# Shaping a minibinder for a murein L,D-transpeptidase

The target, a murein L,D-transpeptidase from Chloroflexota: MPMVRRRSARRRFLGSLLALPAVALLARLSPRAGCTVHADGTDNLIPILIPDDVGQEERWVAVNLTAQAAVGMIGVDPVHVALVTTGKPGWETPIGQFRIVRRVENETMTSASLGITDPDDQYVLTNVLYTQYFTWVGHALHLNYWRPDSVFGREPTSHGCVGMRLDDARFFWYFLGIGSRVVVHT

The starting 65-residue minibinder: MADRYFTEEEREMIRYFLENFDAGHMRFSERNNARMREAARAFRAGDPRAEEALEVARKYWRFFV

Backbone model:
Amino acid sequence: MPMVRRRSARRRFLGSLLALPAVALLARLSPRAGCTVHADGTDNLIPILIPDDVGQEERWVAVNLTAQAAVGMIGVDPVHVALVTTGKPGWETPIGQFRIVRRVENETMTSASLGITDPDDQYVLTNVLYTQYFTWVGHALHLNYWRPDSVFGREPTSHGCVGMRLDDARFFWYFLGIGSRVVVHT
Amino acid sequence: MADRYFTEEEREMIRYFLENFDAGHMRFSERNNARMREAARAFRAGDPRAEEALEVARKYWRFFV
Repeated sequence: MPMVRRRSARRRFLGSLLALPAVALLARLSPRAGCTVHADGTDNLIPILIPDDVGQEERWVAVNLTAQAAVGMIGVDPVHVALVTTGKPGWETPIGQFRIVRRVENETMTSASLGITDPDDQYVLTNVLYTQYFTWVGHALHLNYWRPDSVFGREPTSHGCVGMRLDDARFFWYFLGIGSRVVVHT
Repeated sequence: MADRYFTEEEREMIRYFLENFDAGHMRFSERNNARMREAARAFRAGDPRAEEALEVARKYWRFFV
């Protein structure tokens, strides 16, 4: 009966939801804490989700949202730890695997790009250095000069971007390129 | 002294905003630009009226990327 298949849409909807994000994520998460790094010269460990298909010489970055850290990787080896501030509640940095799609060495960011229309709320931020977009909707790694040092590695404060201090943004600018893998996880 | 009106975190936030505003890296609405210019002078003087700088900074803290 064809009508039964129409209510099977819940099953197809559930299957699509599980097949697209959950199955792929769960399969890739299983051997996930295979690598850790020290964040600040102590024994604080940062779990790194390493995809099964990472190349031995591949340069990529893991963003751990819980630790508020971005770790530069060559294959399975961590080579750099950056303390970051990622998307705040309601504006979470998306979890998943992404690739750098656009790079702007000196970006200008505006309230208008966030859909803020109140004339009294407008702003323009210039000199947003080392901006590297990893989603088609505007999530990026970039310099964040407008947050105090105390938030990096501790508090998510952005509208979804991965904000970092200058030396770290510079490191990732020269370490990564178009097509470089960005893995965002908890 | 006037610095006792702000927590250390509040002073750090105000300082970052004023320094970047003075350098031309941040631009706001015309109204809030005027408030930041006045607040910069008050904050450097340790004047408690620098509270307006904190109010503008906290507002834009929410909106920044």

The site spans the target's acidic Asp120 and Asp121, its Tyr123–Leu125 strand, and a loop carrying Tyr145, Trp146, Arg147 and Pro148. All structures are computed, and changes in binding come from a model's rating of each interface, not from experiment. Each round makes substitutions in the parent sequence, the best binder design so far.

## The third helix and the strand

Binder Trp61, in the third helix, rests against the target's Arg147, Pro148, Val151 and Thr157. What does W61V do? The variant is a much poorer predicted binder, with no reliable placement on the target. Valine is probably too short to cover this surface.

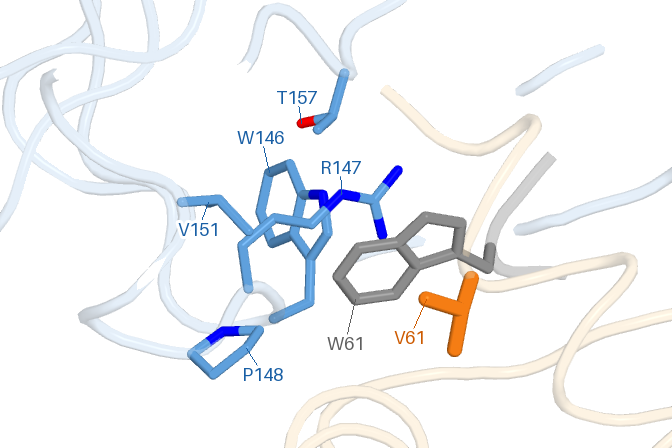
W61V beside target Trp146, Arg147 and Pro148, with the old side chain gray, the new one orange and target residues blue. These views use one predicted model apiece and draw its polar contacts as dashes; some don't hold up in repeat predictions, and the text doesn't count them.

In the binder's strand, Met26 lies against target Leu125, Tyr145 and Trp146, and Phe28 against Tyr123; binder Phe17 only grazes Trp146. How do F17Y, M26Y and F28N fare together? Predicted binding is far weaker, and the model cannot settle on a complex. A rigid ring replacing flexible methionine, or a polar amide replacing phenylalanine, could spoil the hydrophobic fit.

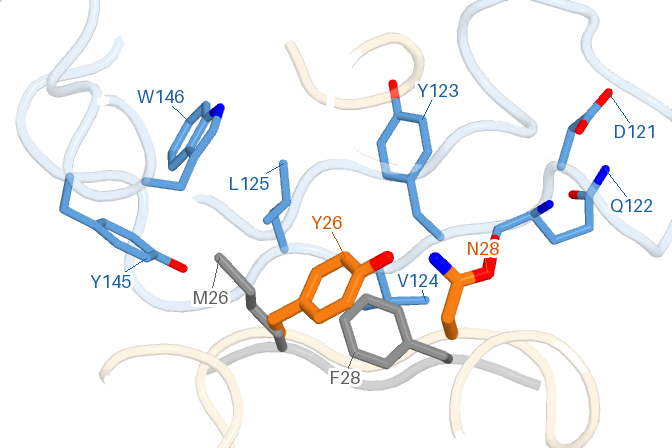
M26Y and F28N near target Tyr123, Leu125, Tyr145 and Trp146.

## Contacts made by the binder's loops

Binder Ser29 touches target Asp120, Arg31 forms a salt bridge with it, and Phe64 nestles against target Tyr123, Leu125 and Trp146. What follows from S29R, R31Y and F64W? The combination is computed to be highly unfavorable and leaves the docking uncertain. A lost charge pair or an oversized ring might be responsible, but the effects cannot be separated.

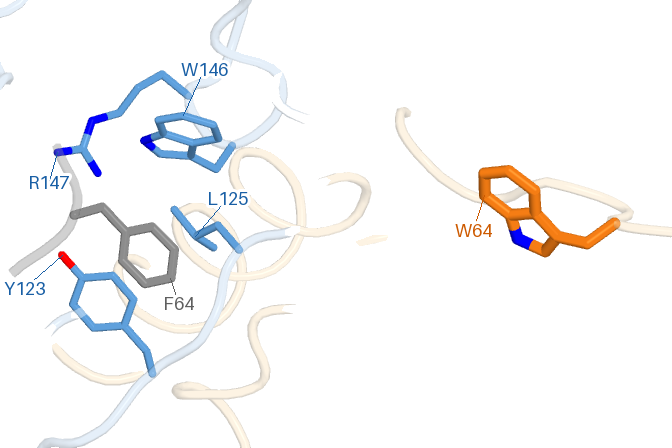
F64W laid onto the parent's pose, among target Tyr123, Leu125, Trp146 and Arg147.

Binder His25 hydrogen-bonds to target Asn127 and, through its backbone, to Thr126 and Tyr145. Does H25Y make a difference? Predicted binding is essentially unchanged, and the parent stays. Tyrosine loses the Asn127 bond but keeps the packing and backbone bonds, which may matter more here.

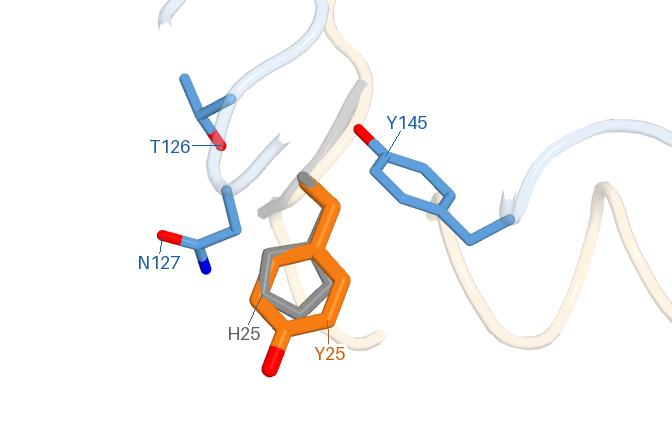
H25Y with target Thr126, Asn127 and Tyr145.

F64Y adds just a hydroxyl to the binder ring lying against target Tyr123, Leu125 and Trp146. What is its effect? It is predicted to impair binding severely, and no dependable complex emerges. This lone substitution suggests a snug, nonpolar pocket with little tolerance for extra bulk or polarity.

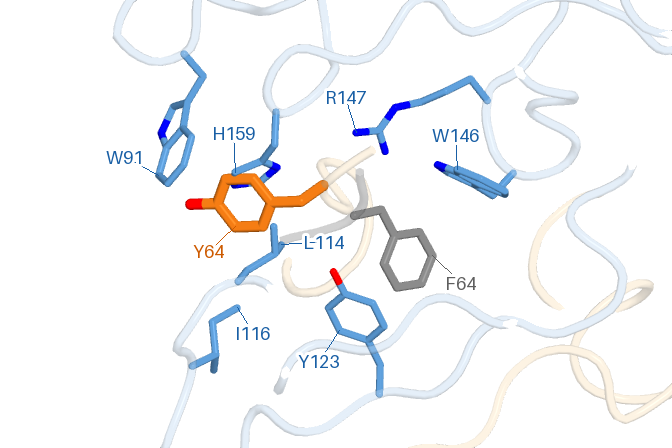
F64Y laid onto the parent's pose, near target Tyr123, Trp146 and His159.

The binder ends in Val65, which contacts target Met109, Leu114 and Trp146. How about V65P? This variant is a better predicted binder and becomes the parent sequence. Proline gives up Leu114 but adds Tyr123 and Leu125, while binder Phe64 gains a backbone bond to target Arg147. The ring may both stiffen the tail and fit the hydrophobic patch more closely.

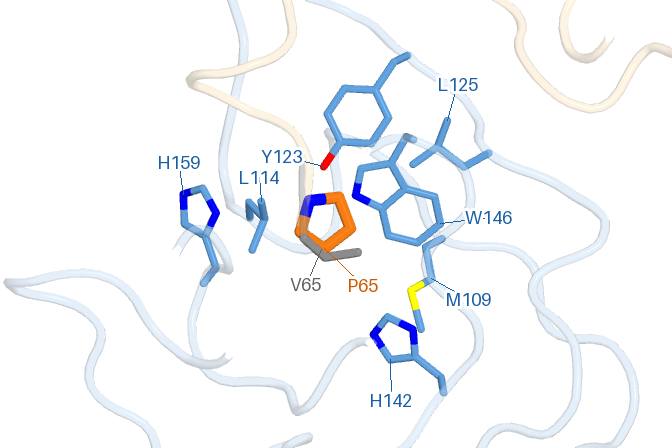
V65P among target Met109, Leu114, Tyr123, Leu125 and Trp146.

## The first helix and the charged contacts

Binder Glu12 sits near the like-charged target Asp149, Asn20 touches Tyr145, and Phe64 still occupies its pocket. What happens with E12R, N20Y and F64D? The design is expected to be a far weaker binder and has no trustworthy pose. Arginine might ease the repulsion, but burying aspartate among nonpolar residues is likely costly, consistent with F64Y.

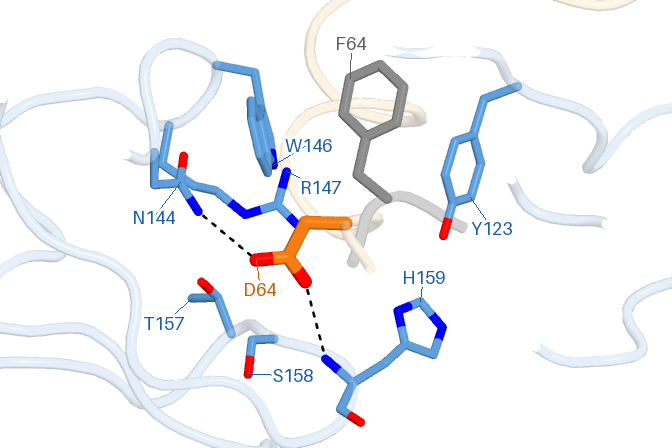
F64D near target Tyr123, Trp146, Arg147 and His159.

Binder Asn20 touches target Tyr145, Arg27 pairs its backbone with Val124, and Lys59 forms salt bridges with Asp120 and Asp121. What do the chemically modest N20D, R27K and K59R bring? Predicted binding is much weaker, with no convincing arrangement of the chains. The contacts do not explain why, and no single substitution can be blamed.

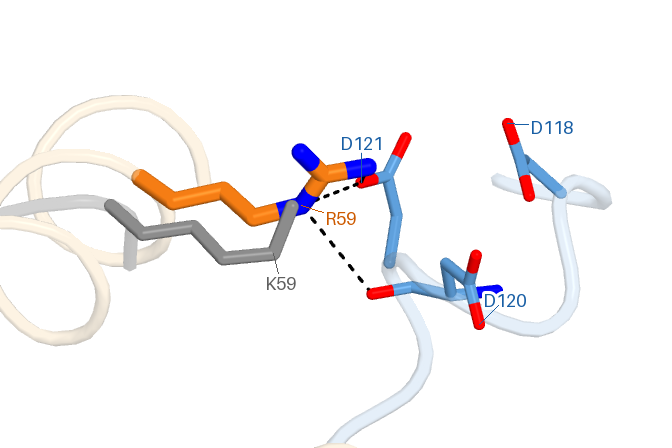
K59R beside target Asp118, Asp120 and Asp121.

Binder Tyr16 bonds to the backbone of target Tyr145, His25 lies against Asn127 and Tyr145, and Lys59 pairs with the two aspartates. Where do Y16W, H25Q and K59L lead? Together they are computed to be unfavorable. Trp16 reaches target Trp146, Arg147 and Pro148, but Gln25 loses touch with Asn127, and Leu59 hardly meets the aspartates. The missing salt bridges are a plausible cause.

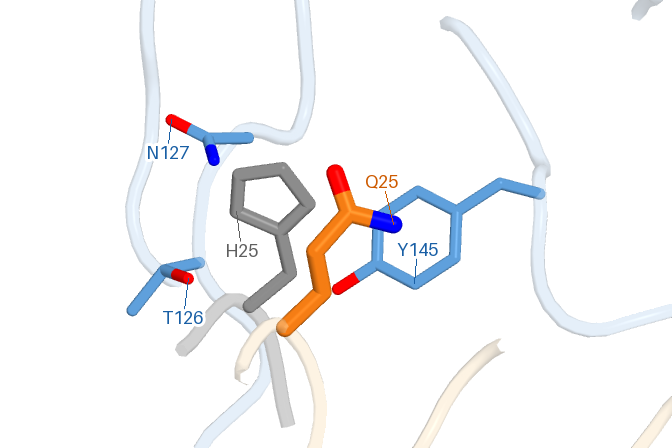
H25Q with target Thr126, Asn127 and Tyr145.

The next round alters binder Tyr16 and His25, both against target Tyr145, and Arg41, which has no lasting target contact. How do Y16T, H25N and R41N compare? The set is predicted to improve binding, and all three are carried forward. Thr16 touches target Trp146, Asn25 hydrogen-bonds to Asn127, and Asn41 still makes no steady contact. Binder Glu12 and Asn20 also gain bonds to target Ser150 and Tyr145, respectively. Smaller side chains may let the first helix settle better, though the credit belongs to the group.

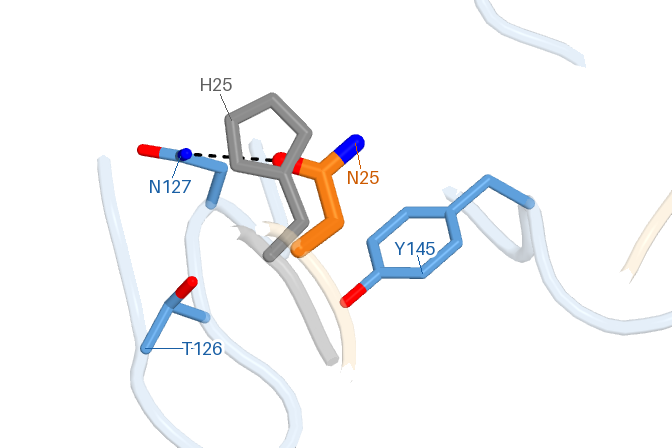
H25N with target Thr126, Asn127 and Tyr145.

## Around the second and third helices

Binder Trp61 now leans on target Arg147, Pro148 and Val151. What comes of W61Y? Predicted binding is stronger, making this the parent sequence. Tyrosine trades Pro148 and Val151 for Trp146 and hydrogen-bonds to that residue's backbone. Unlike valine, it offers a flat ring and a polar tip, which probably suit this loop.

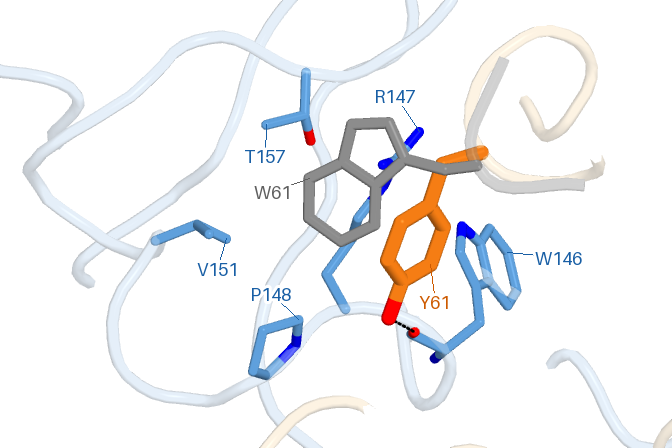
W61Y near target Trp146, Arg147, Pro148 and Val151.

Binder Asn32 hydrogen-bonds to the backbone of target Asp120. How does N32R play out beside this acidic residue? The variant is a far poorer predicted binder. Arginine keeps the bond but gains no salt bridge, while binder Ser29 loses contacts with target Asp120 and Gln122, and Lys59 stops packing against Asp120. The long side chain probably crowds its neighbors.

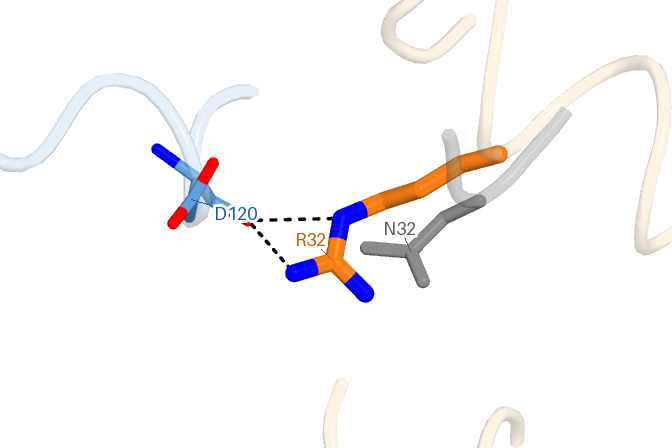
N32R beside target Asp120.

Binder Tyr61 lies along target Trp146 and Arg147. What does Y61V do in this parent? It is predicted to impair binding. Valine retains only the backbone bond to Arg147, which supports the idea that this position needs an aromatic ring's reach.

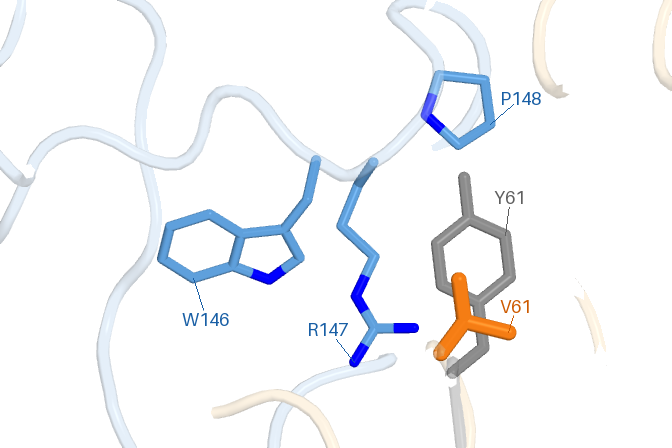
Y61V near target Trp146, Arg147 and Pro148.

Binder Arg62 meets target Lys88 and His159 through backbone bonds. Does R62Y change anything? The result is expected to be a weaker binder. The His159 bond disappears, and binder Phe28 and Lys59 lose packing against the target. The side chain may help position the helix end, although the contacts do not show how.

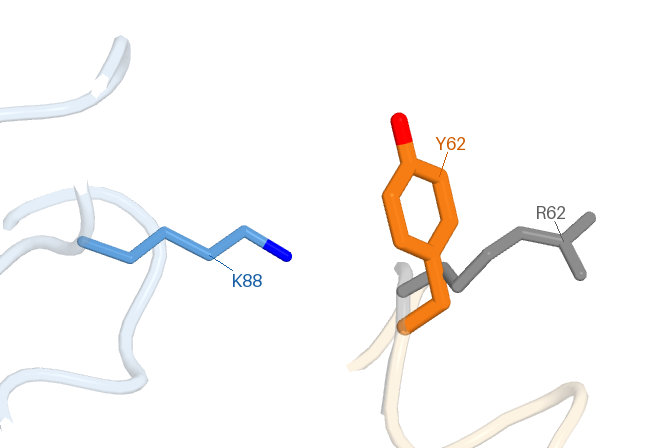
R62Y beside target Lys88.

Binder Arg31 pairs with target Asp120, Lys59 with Asp120 and Asp121, and Phe63 presses against Ile116, Asp121 and Tyr123. What about R31K, K59A and F63L? Predicted binding is weaker. Lys31 and Leu63 preserve their predecessors' contacts, but Ala59 no longer holds on to the target. As with K59L, lost charge pairing is a suspect, though neither round isolates it.

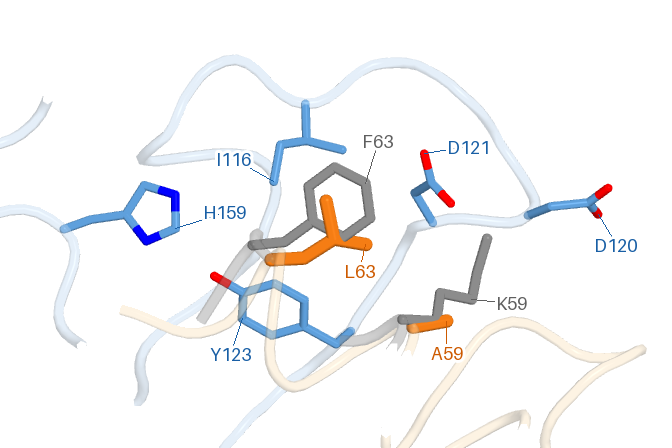
F63L and K59A near target Ile116, Asp120, Asp121 and Tyr123.

## The whole interface

The best design carries Y16T, H25N, R41N, W61Y and V65P. It is a much better predicted binder than the start, with a confidently modelled interface.

Its sequence: MADRYFTEEEREMIRTFLENFDAGNMRFSERNNARMREAANAFRAGDPRAEEALEVARKYYRFFP

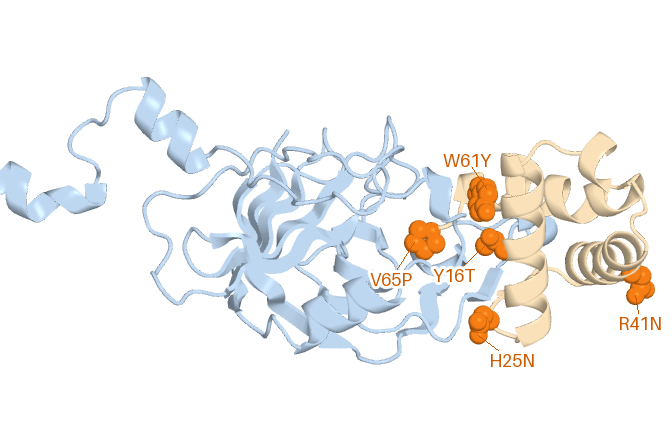
The final complex, with the target pale blue, the binder pale orange and side chains that differ from the start as orange spheres.

The predictions favor a binder whose C-terminal residues fill the hydrophobic surface around target Tyr123, Leu125 and Trp146, with phenylalanine at 64 and compact proline at 65. Binder Met26, Phe28, Tyr60 and Phe63 add packing, while positions 25 and 27 pair backbones with the target. Position 61 prefers an aromatic ring, with tyrosine the best tried. Small polar residues at 16 and 25 are favored as part of a set.

At target Asp120 and Asp121, the predictions favor keeping the binder's Arg31 and Lys59 salt bridges and short Asn32. They argue against a polar group at 64, valine at 61, arginine at 32 and tyrosine at 62 and, less certainly, against removing the charge at 59.